# A minibinder against a PadR family transcriptional regulator

The target was a PadR family transcriptional regulator from an uncultured Methanobrevibacter species.

Target sequence: MSSKDTELNSDIVKKDKIVQYTVNGISRFLMLWIIMENGPIHGYRLMKQLDKFFENLIDVGSLRKSSASRVYPILKDMENNGLIIGEEKIQDNKKVIFYEITDAGRFLVCYIRDSYQIIRKTEQGALFADFINNEK

Starting binder sequence: MSERARRIIDEALAAGHTHEEAYEIAFAYYEKRMAQLVNQILAVQERGDSPENRREVARLKRKLPKALQESMLLILEYANEAVEQEAEEAQ

This is the structural model for those sequences.
């Protein structure tokens, strides 16, 4: 086989990595928040809501769609840590797990939100928030 | 990056994990740490309102900011990993 593997363009790969690693870093908080707002919710719908949140980045190719191989281990960690509770139900003769936020999960989401609000009130935090919010 | 986060990542890489997997292991560590603190706070609060219980809640709450800070710094280091990998590929 003549034999160069086709690789992604390095500029595309470069943009994808930086965006992807940044999103991966915040995705655990986003998952917990989505479960708090939308629970009871099963894993497939959670993945759809993550993809909806980032749809403009996914559409332009800067971000990969969420995958079960990444999302379900995170859900297991969160359940083992007591941040969410899973309840197995039978739906259309299939076993489906629905997740809800616990008091500990709600506490953590609100703690992170409140920490941001404290940062935002500093002079530097307010300048950064204005920078981020004034995209026009 | 904290020395603990660095050790977690280095050990995961040595065990054959990818960079993405190594960082996920580190994020899972900080999530677990924060969850443990929150569960302890809630358990003490459920015991009732007393001077002793308020002191214990305060002691536990003082540990949350550092755990959150280390998790946030890990986000930045993970994004920087992508920048460094791109710089090496450009050589």
């Amino acid at each position: 086989m003549s034999s160069k593997d086709t690789e992604l363009n390095s500029d595309i790969v470069k943009k994808d990595k930086i965006v992807q690693y940044t999103v991966n870093g915040i995705s655990r908080f986003l998952m917990l928040w989505i479960i708090m707002e939308n629970g009871p919710i099963h894993g497939y719908r959670l993945m759809k809501q993550l993809d909806k949140f980032f749809e403009n980045l996914i559409d332009v190719g800067s971000l990969r769609k969420s995958s079960a191989s990444r999302v379900y281990p995170i859900l297991k960690d969160m359940e083992n840590n007591g941040l969410i509770i899973g309840e197995e139900k039978i739906q259309d003769n299939k076993k489906v797990i629905f997740y809800e936020i616990t008091d500990a999960g709600r506490f953590l989401v609100c703690y992170i939100r409140d920490s941001y609000q404290i940062i935002r009130k500093t002079e530097q935090g307010a300048l950064f928030a204005d920078f981020i919010n004034n995209e026009k | 990056m904290s020395e603990r986060a660095r050790r977690i990542i280095d050990e995961a890489l040595a065990a054959g994990h990818t960079h993405e997997e190594a960082y996920e292991i580190a994020f899972a560590y900080y999530e677990k740490r924060m969850a443990q603190l929150v569960n302890q706070i809630l358990a003490v609060q459920e015991r009732g309102d007393s001077p002793e219980n308020r002191r214990e809640v305060a002691r536990l709450k003082r540990k949350l900011p550092k755990a959150l800070q280390e998790s946030m710094l890990l986000i930045l280091e993970y994004a920087n990993e992508a920048v460094e990998q791109e710089a090496e590929e450009a050589q």

Every structure and binding outcome here was computed rather than measured.

## Helix 2, facing the target's Tyr21 and Arg28

We began with His19Tyr, and this candidate was predicted to rank alongside the starting design. On the binder's second helix, histidine had made no lasting contact, and tyrosine only grazed the target's Tyr21. The starting sequence remained the working design.

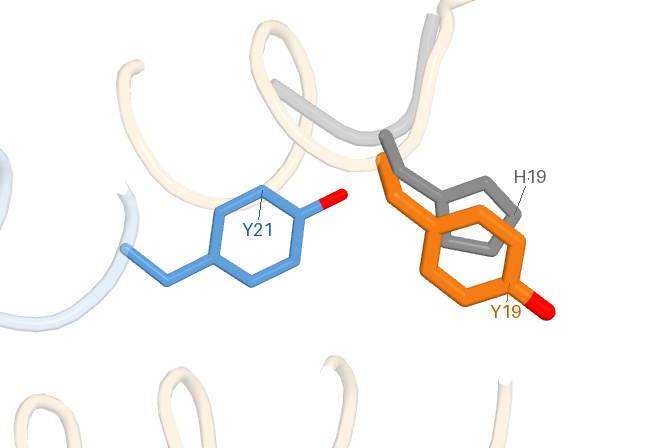
His19Tyr beside the target's Tyr21, with the old side chain gray, the new one orange and the target blue. Here and below, any dashes link polar atoms that lie close in one sampled model; some don't hold up in repeat predictions, and the text doesn't count them.

Upon Glu31Val, the complex was predicted to form far less readily. Glutamate had rested against the target's Arg28, Met78 and Leu83, with a salt bridge to the arginine. Valine kept only the packing against Arg28. It gave up both length and charge, and this candidate alone could not tell us which mattered. Glu31 stayed.

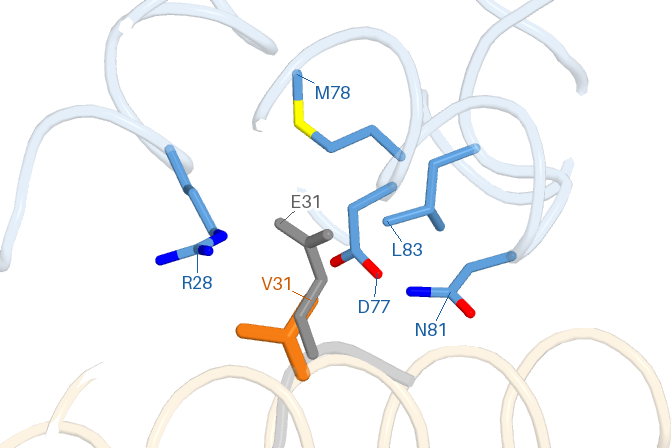
Glu31Val with the target's Arg28, Asp77, Met78, Asn81 and Leu83.

With Ala28Thr introduced, the computed affinity fell sharply. Alanine had just brushed the target's Arg28 and Asp77, while threonine hydrogen-bonded to both. That sounds attractive, but the binder's Tyr78 and Glu81 lost contacts with the target's Asn24 and Tyr21, respectively. Perhaps a branched side chain in this close space shifted the whole binder. The edit was dropped.

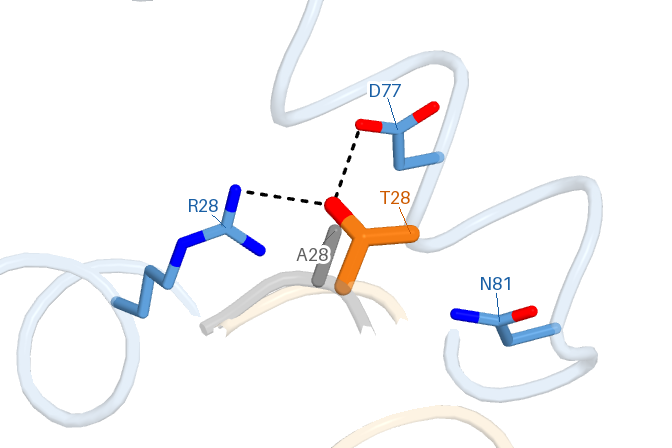
Ala28Thr with the target's Arg28, Asp77 and Asn81.

Carrying Glu20Leu, the binder was essentially unchanged in predicted binding. Leucine gave up a salt bridge to the target's Arg64, but still lay against Tyr21 and hydrogen-bonded to it through the binder's backbone. The binder's Tyr23 gained contacts while its Tyr78 lost some, so the changes may have cancelled. Glu20 stayed.

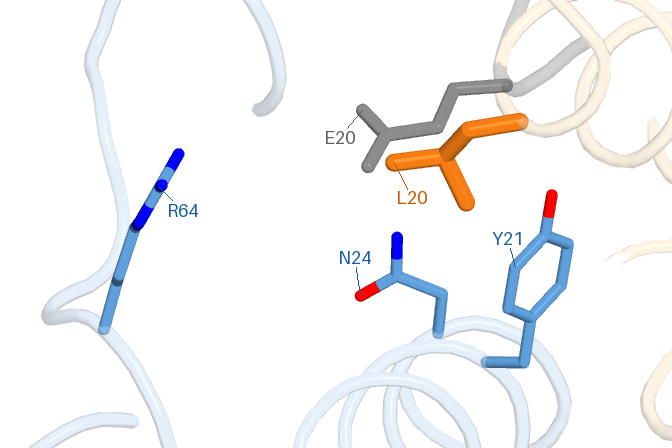
Glu20Leu with the target's Tyr21, Asn24 and Arg64.

## Helix 3, facing the target's Tyr111 and Tyr21

In the Pro65Gln variant, predicted recognition of the target was better. Proline, early in the binder's third helix, had hardly reached the target's Tyr111, whereas the backbone of Gln65 hydrogen-bonded to it. Replacing proline restores an amide hydrogen and frees the backbone, which may have let this stretch settle against the target. Elsewhere, the binder's Glu31 gained a hydrogen bond to the target's Asn81, while salt bridges from the binder's Glu20 and Glu24 were lost. This candidate became the working design.

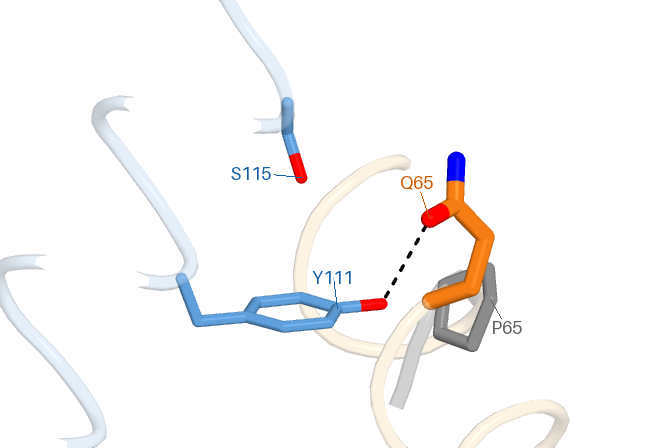
Pro65Gln with the target's Tyr111 and Ser115.

With Ala79Pro added, the binder was predicted to rank above the working design. Alanine had only skimmed the target's Ile18, Tyr21 and Thr22, but proline packed against Tyr21. The binder's Glu20 and Tyr23 also gained hydrogen bonds to that residue, although the binder's Tyr78 moved off it. Proline usually disturbs a helix, yet its compact ring sits well against aromatic rings, and that fit may have outweighed the cost. The working design now carried both Gln65 and Pro79.

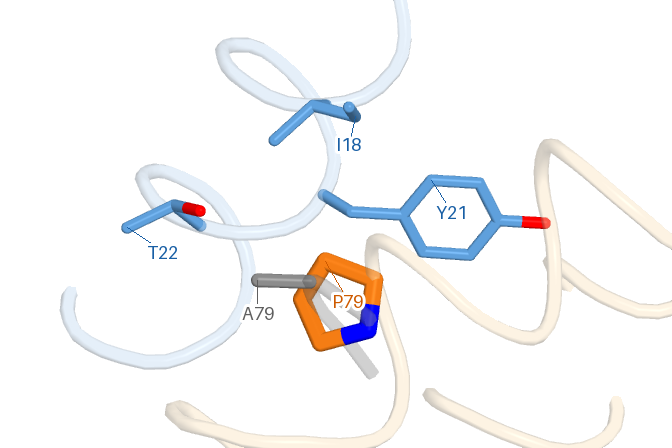
Ala79Pro with the target's Ile18, Tyr21 and Thr22.

Upon Pro79Leu, the modelled complex formed much less readily. Leucine lay against the target's Thr22 instead of Tyr21, and the binder's Glu20 and Tyr23 lost their hydrogen bonds to Tyr21. Since even alanine had been tolerated here, the likely trouble was bulk. Pro79 stayed.

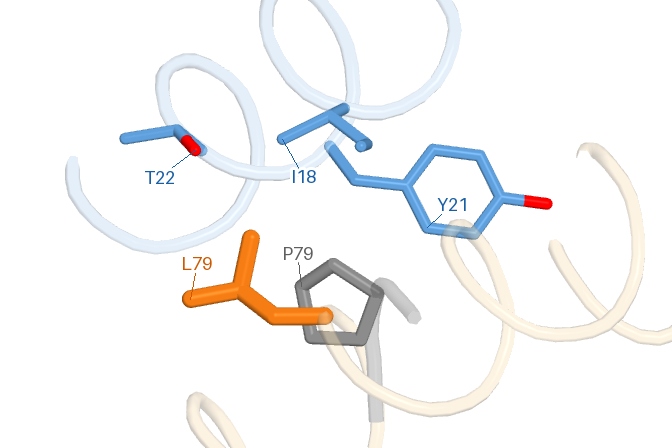
Pro79Leu with the target's Ile18, Tyr21 and Thr22.

## The middle and end of helix 2

With Glu31Met introduced, the predicted affinity held steady. Methionine lost the salt bridge to the target's Arg28 and the hydrogen bond to Asn81, but also removed a negative charge from beside Asp77. It packed against the target's Arg28, Asp77, Met78 and Leu83. Set beside the earlier valine, this suggested that a long, flexible side chain mattered more than charge. With no gain, Glu31 stayed.

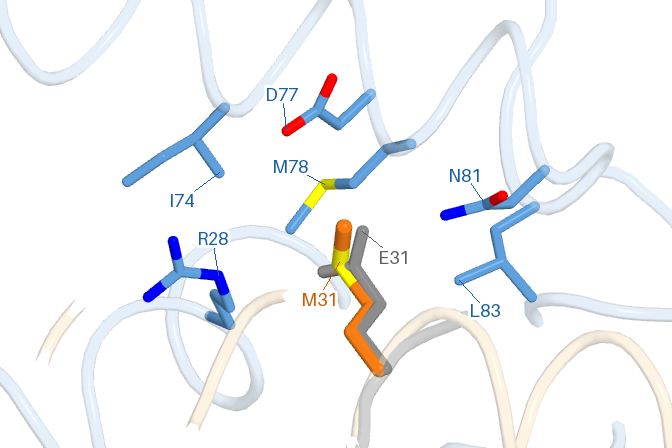
Glu31Met with the target's Arg28, Ile74, Asp77, Met78, Asn81 and Leu83.

Carrying Leu42His, the binder was about unchanged in computed binding. Leucine had covered the target's Asp103, Ala104 and Phe107, while histidine kept only Phe107. The lost packing apparently counted for little at this end of the helix, and the edit was not kept.

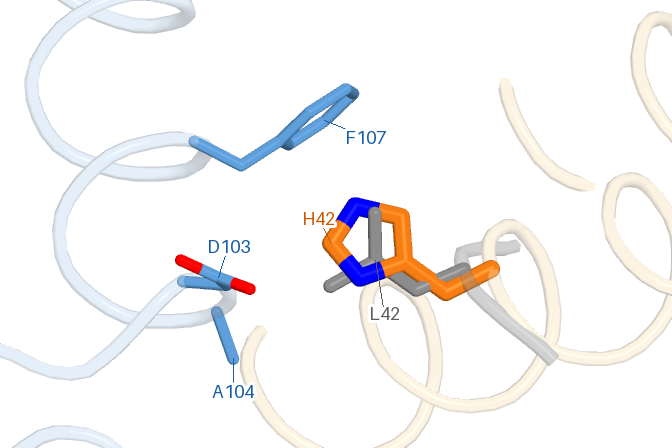
Leu42His with the target's Asp103, Ala104 and Phe107.

In the Ile41Leu variant, modelled recognition was intact. Both side chains leaned on the target's Phe107, as one might expect of two hydrophobic residues of equal size. The working design kept isoleucine.

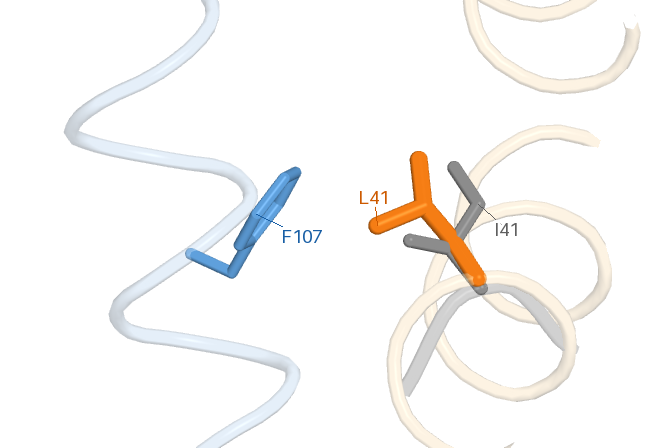
Ile41Leu with the target's Phe107.

## The end of helix 3, facing the target's Lys14

With Glu84Tyr, the binder likely ranked level with the working design. A salt bridge to the target's Lys14 gave way to packing against the same residue. Lysine offers both a charged tip and a hydrocarbon stem, so either partner could plausibly serve. Glu84 stayed.

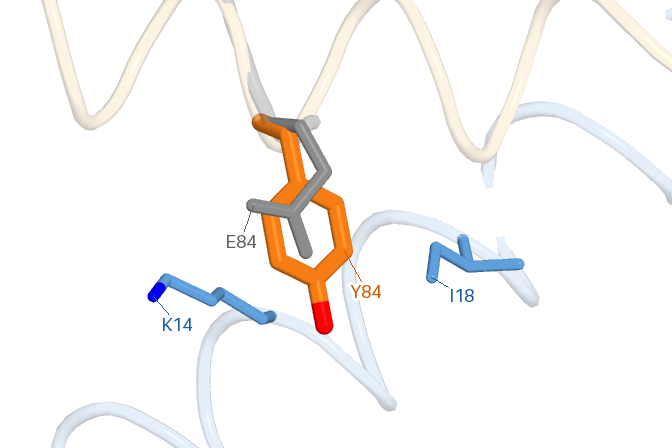
Glu84Tyr with the target's Lys14 and Ile18.

Upon Ala87Leu, the complex was expected to form about as readily. Leucine lay along the target's Lys14, which alanine had scarcely reached. Covering more of this flexible side chain seemed to offer little, and the edit was set aside.

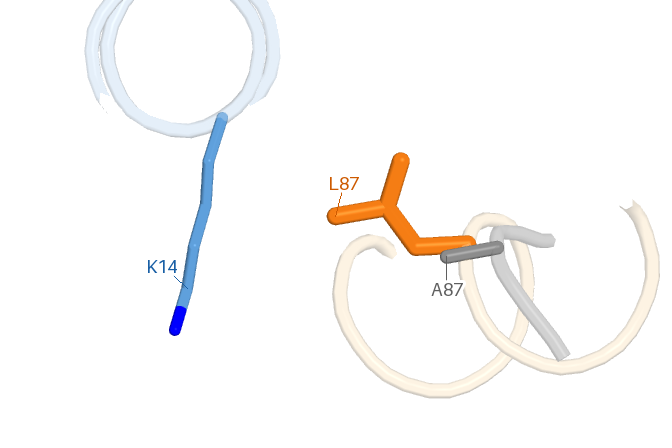
Ala87Leu with the target's Lys14.

## Across the interface, from the target's Tyr21 to Leu108

With Phe27Asp introduced, the computed affinity stayed about level. On helix 2, phenylalanine had lain over the target's Gly25, while aspartate formed a salt bridge with Arg28 instead. Farther off, the binder's Gln65 lost a hydrogen bond it had been making to the target's Ser115. The new charge pair may have offset these losses, but Phe27 stayed.

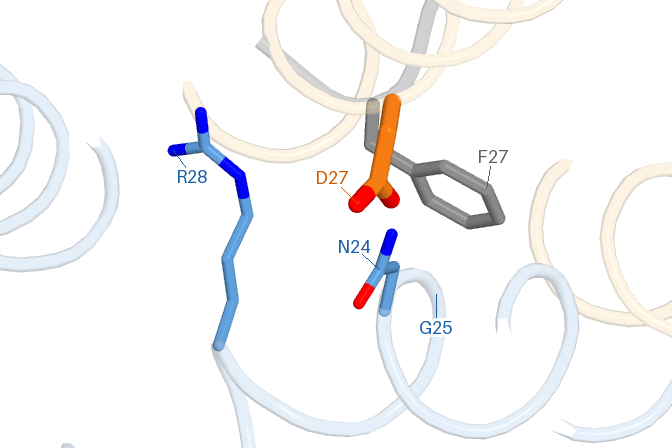
Phe27Asp with the target's Asn24, Gly25 and Arg28.

Carrying Pro79Phe, the binder was severely impaired in predicted binding. Phenylalanine met the target's Ile18 rather than Tyr21, and the binder's Glu20 and Tyr23 again lost their hydrogen bonds to Tyr21. As with leucine, a large side chain seemed not to fit where proline had. The edit was dropped.

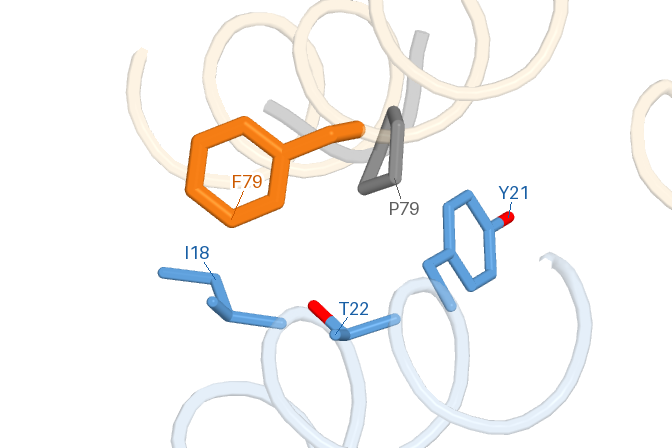
Pro79Phe with the target's Ile18, Tyr21 and Thr22.

In the Ala35Met variant, predicted recognition was poorer. Alanine, midway along helix 2, had sat against the target's Asn81 and Leu83, and methionine extended to Ala104 and Leu108 as well. However, the binder's Glu31 no longer packed against the target's Arg28. The extra bulk may have propped the surfaces apart, and Ala35 stayed.

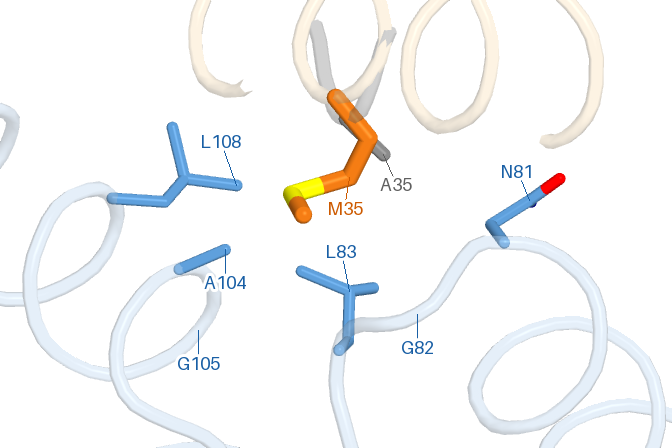
Ala35Met with the target's Asn81, Gly82, Leu83, Ala104, Gly105 and Leu108.

With Met34Asn, the binder was predicted to rank alongside the working design. Asparagine touched the target's Leu108 just as methionine had. A polar amide is a less natural partner for leucine, and the contacts did not explain why it was tolerated. Met34 stayed.

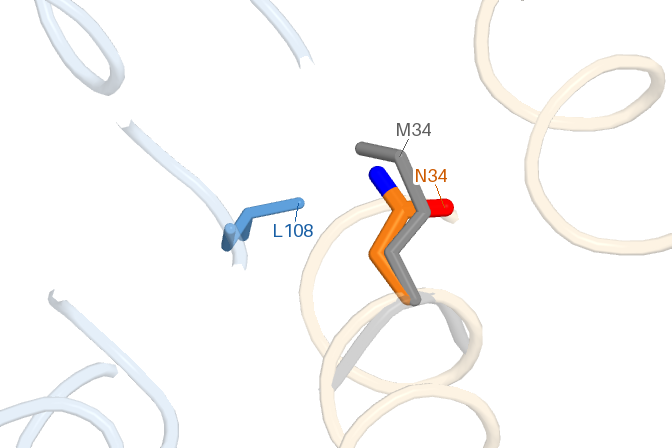
Met34Asn with the target's Leu108.

Upon Lys32His, the modelled complex formed about as readily as before. Lysine had rested against the target's Asn81, and histidine hydrogen-bonded to it instead. The two ways of meeting this amide appeared interchangeable, and the edit was not kept.

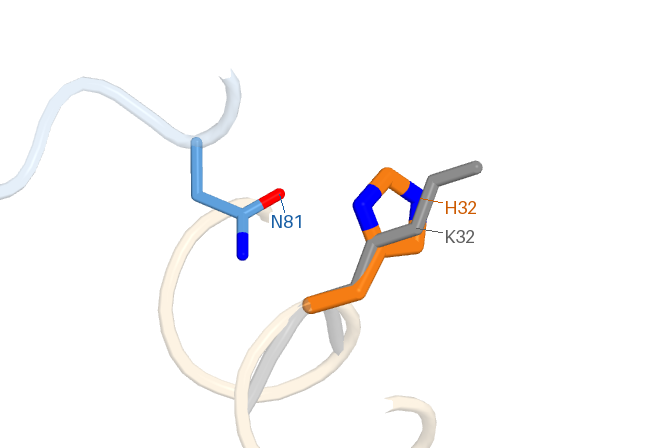
Lys32His with the target's Asn81.

## The whole interface

The best design overall carried just Pro65Gln and Ala79Pro. It was predicted to bind far better than the starting design, and its interface was modelled with confidence.

Final binder sequence: MSERARRIIDEALAAGHTHEEAYEIAFAYYEKRMAQLVNQILAVQERGDSPENRREVARLKRKLQKALQESMLLILEYPNEAVEQEAEEAQ

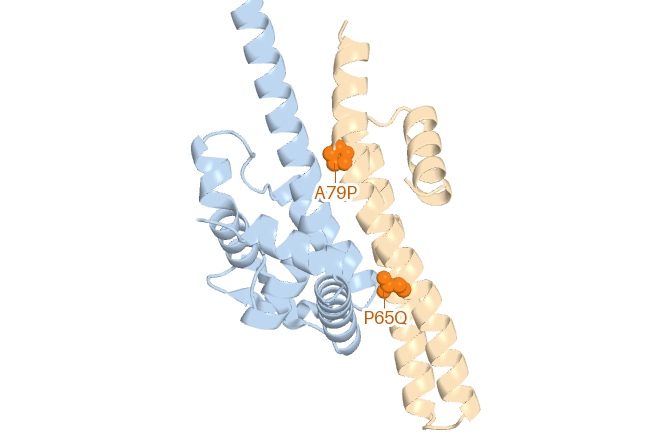
The final complex, with the target pale blue, the binder pale orange and the side chains of Pro65Gln and Ala79Pro as orange spheres.

So what did this target want? Around its Tyr21, the predictions favored a compact residue at binder position 79, with proline ahead of alanine, supported by the binder's Glu20 and Tyr23. At its Tyr111 and Ser115, they favored glutamine over proline at binder position 65, with the binder's Leu64 and Leu68 packing alongside. Between its Arg28 and Leu83, they favored a long side chain at binder position 31, either glutamate or methionine, flanked by small alanines at 28 and 35.

The binder's Val38, Ile41 and Leu42 covered the target's Phe107, although positions 41 and 42 accepted the substitutes tried. So did binder positions 19, 20, 27, 32, 34, 84 and 87, all without predicted gain.

The predictions argued against leucine or phenylalanine at binder position 79, valine at 31, threonine at 28 and methionine at 35. Added contacts did not rescue those last two edits, so the modelled interface seemed to depend above all on side chains that fitted the space available.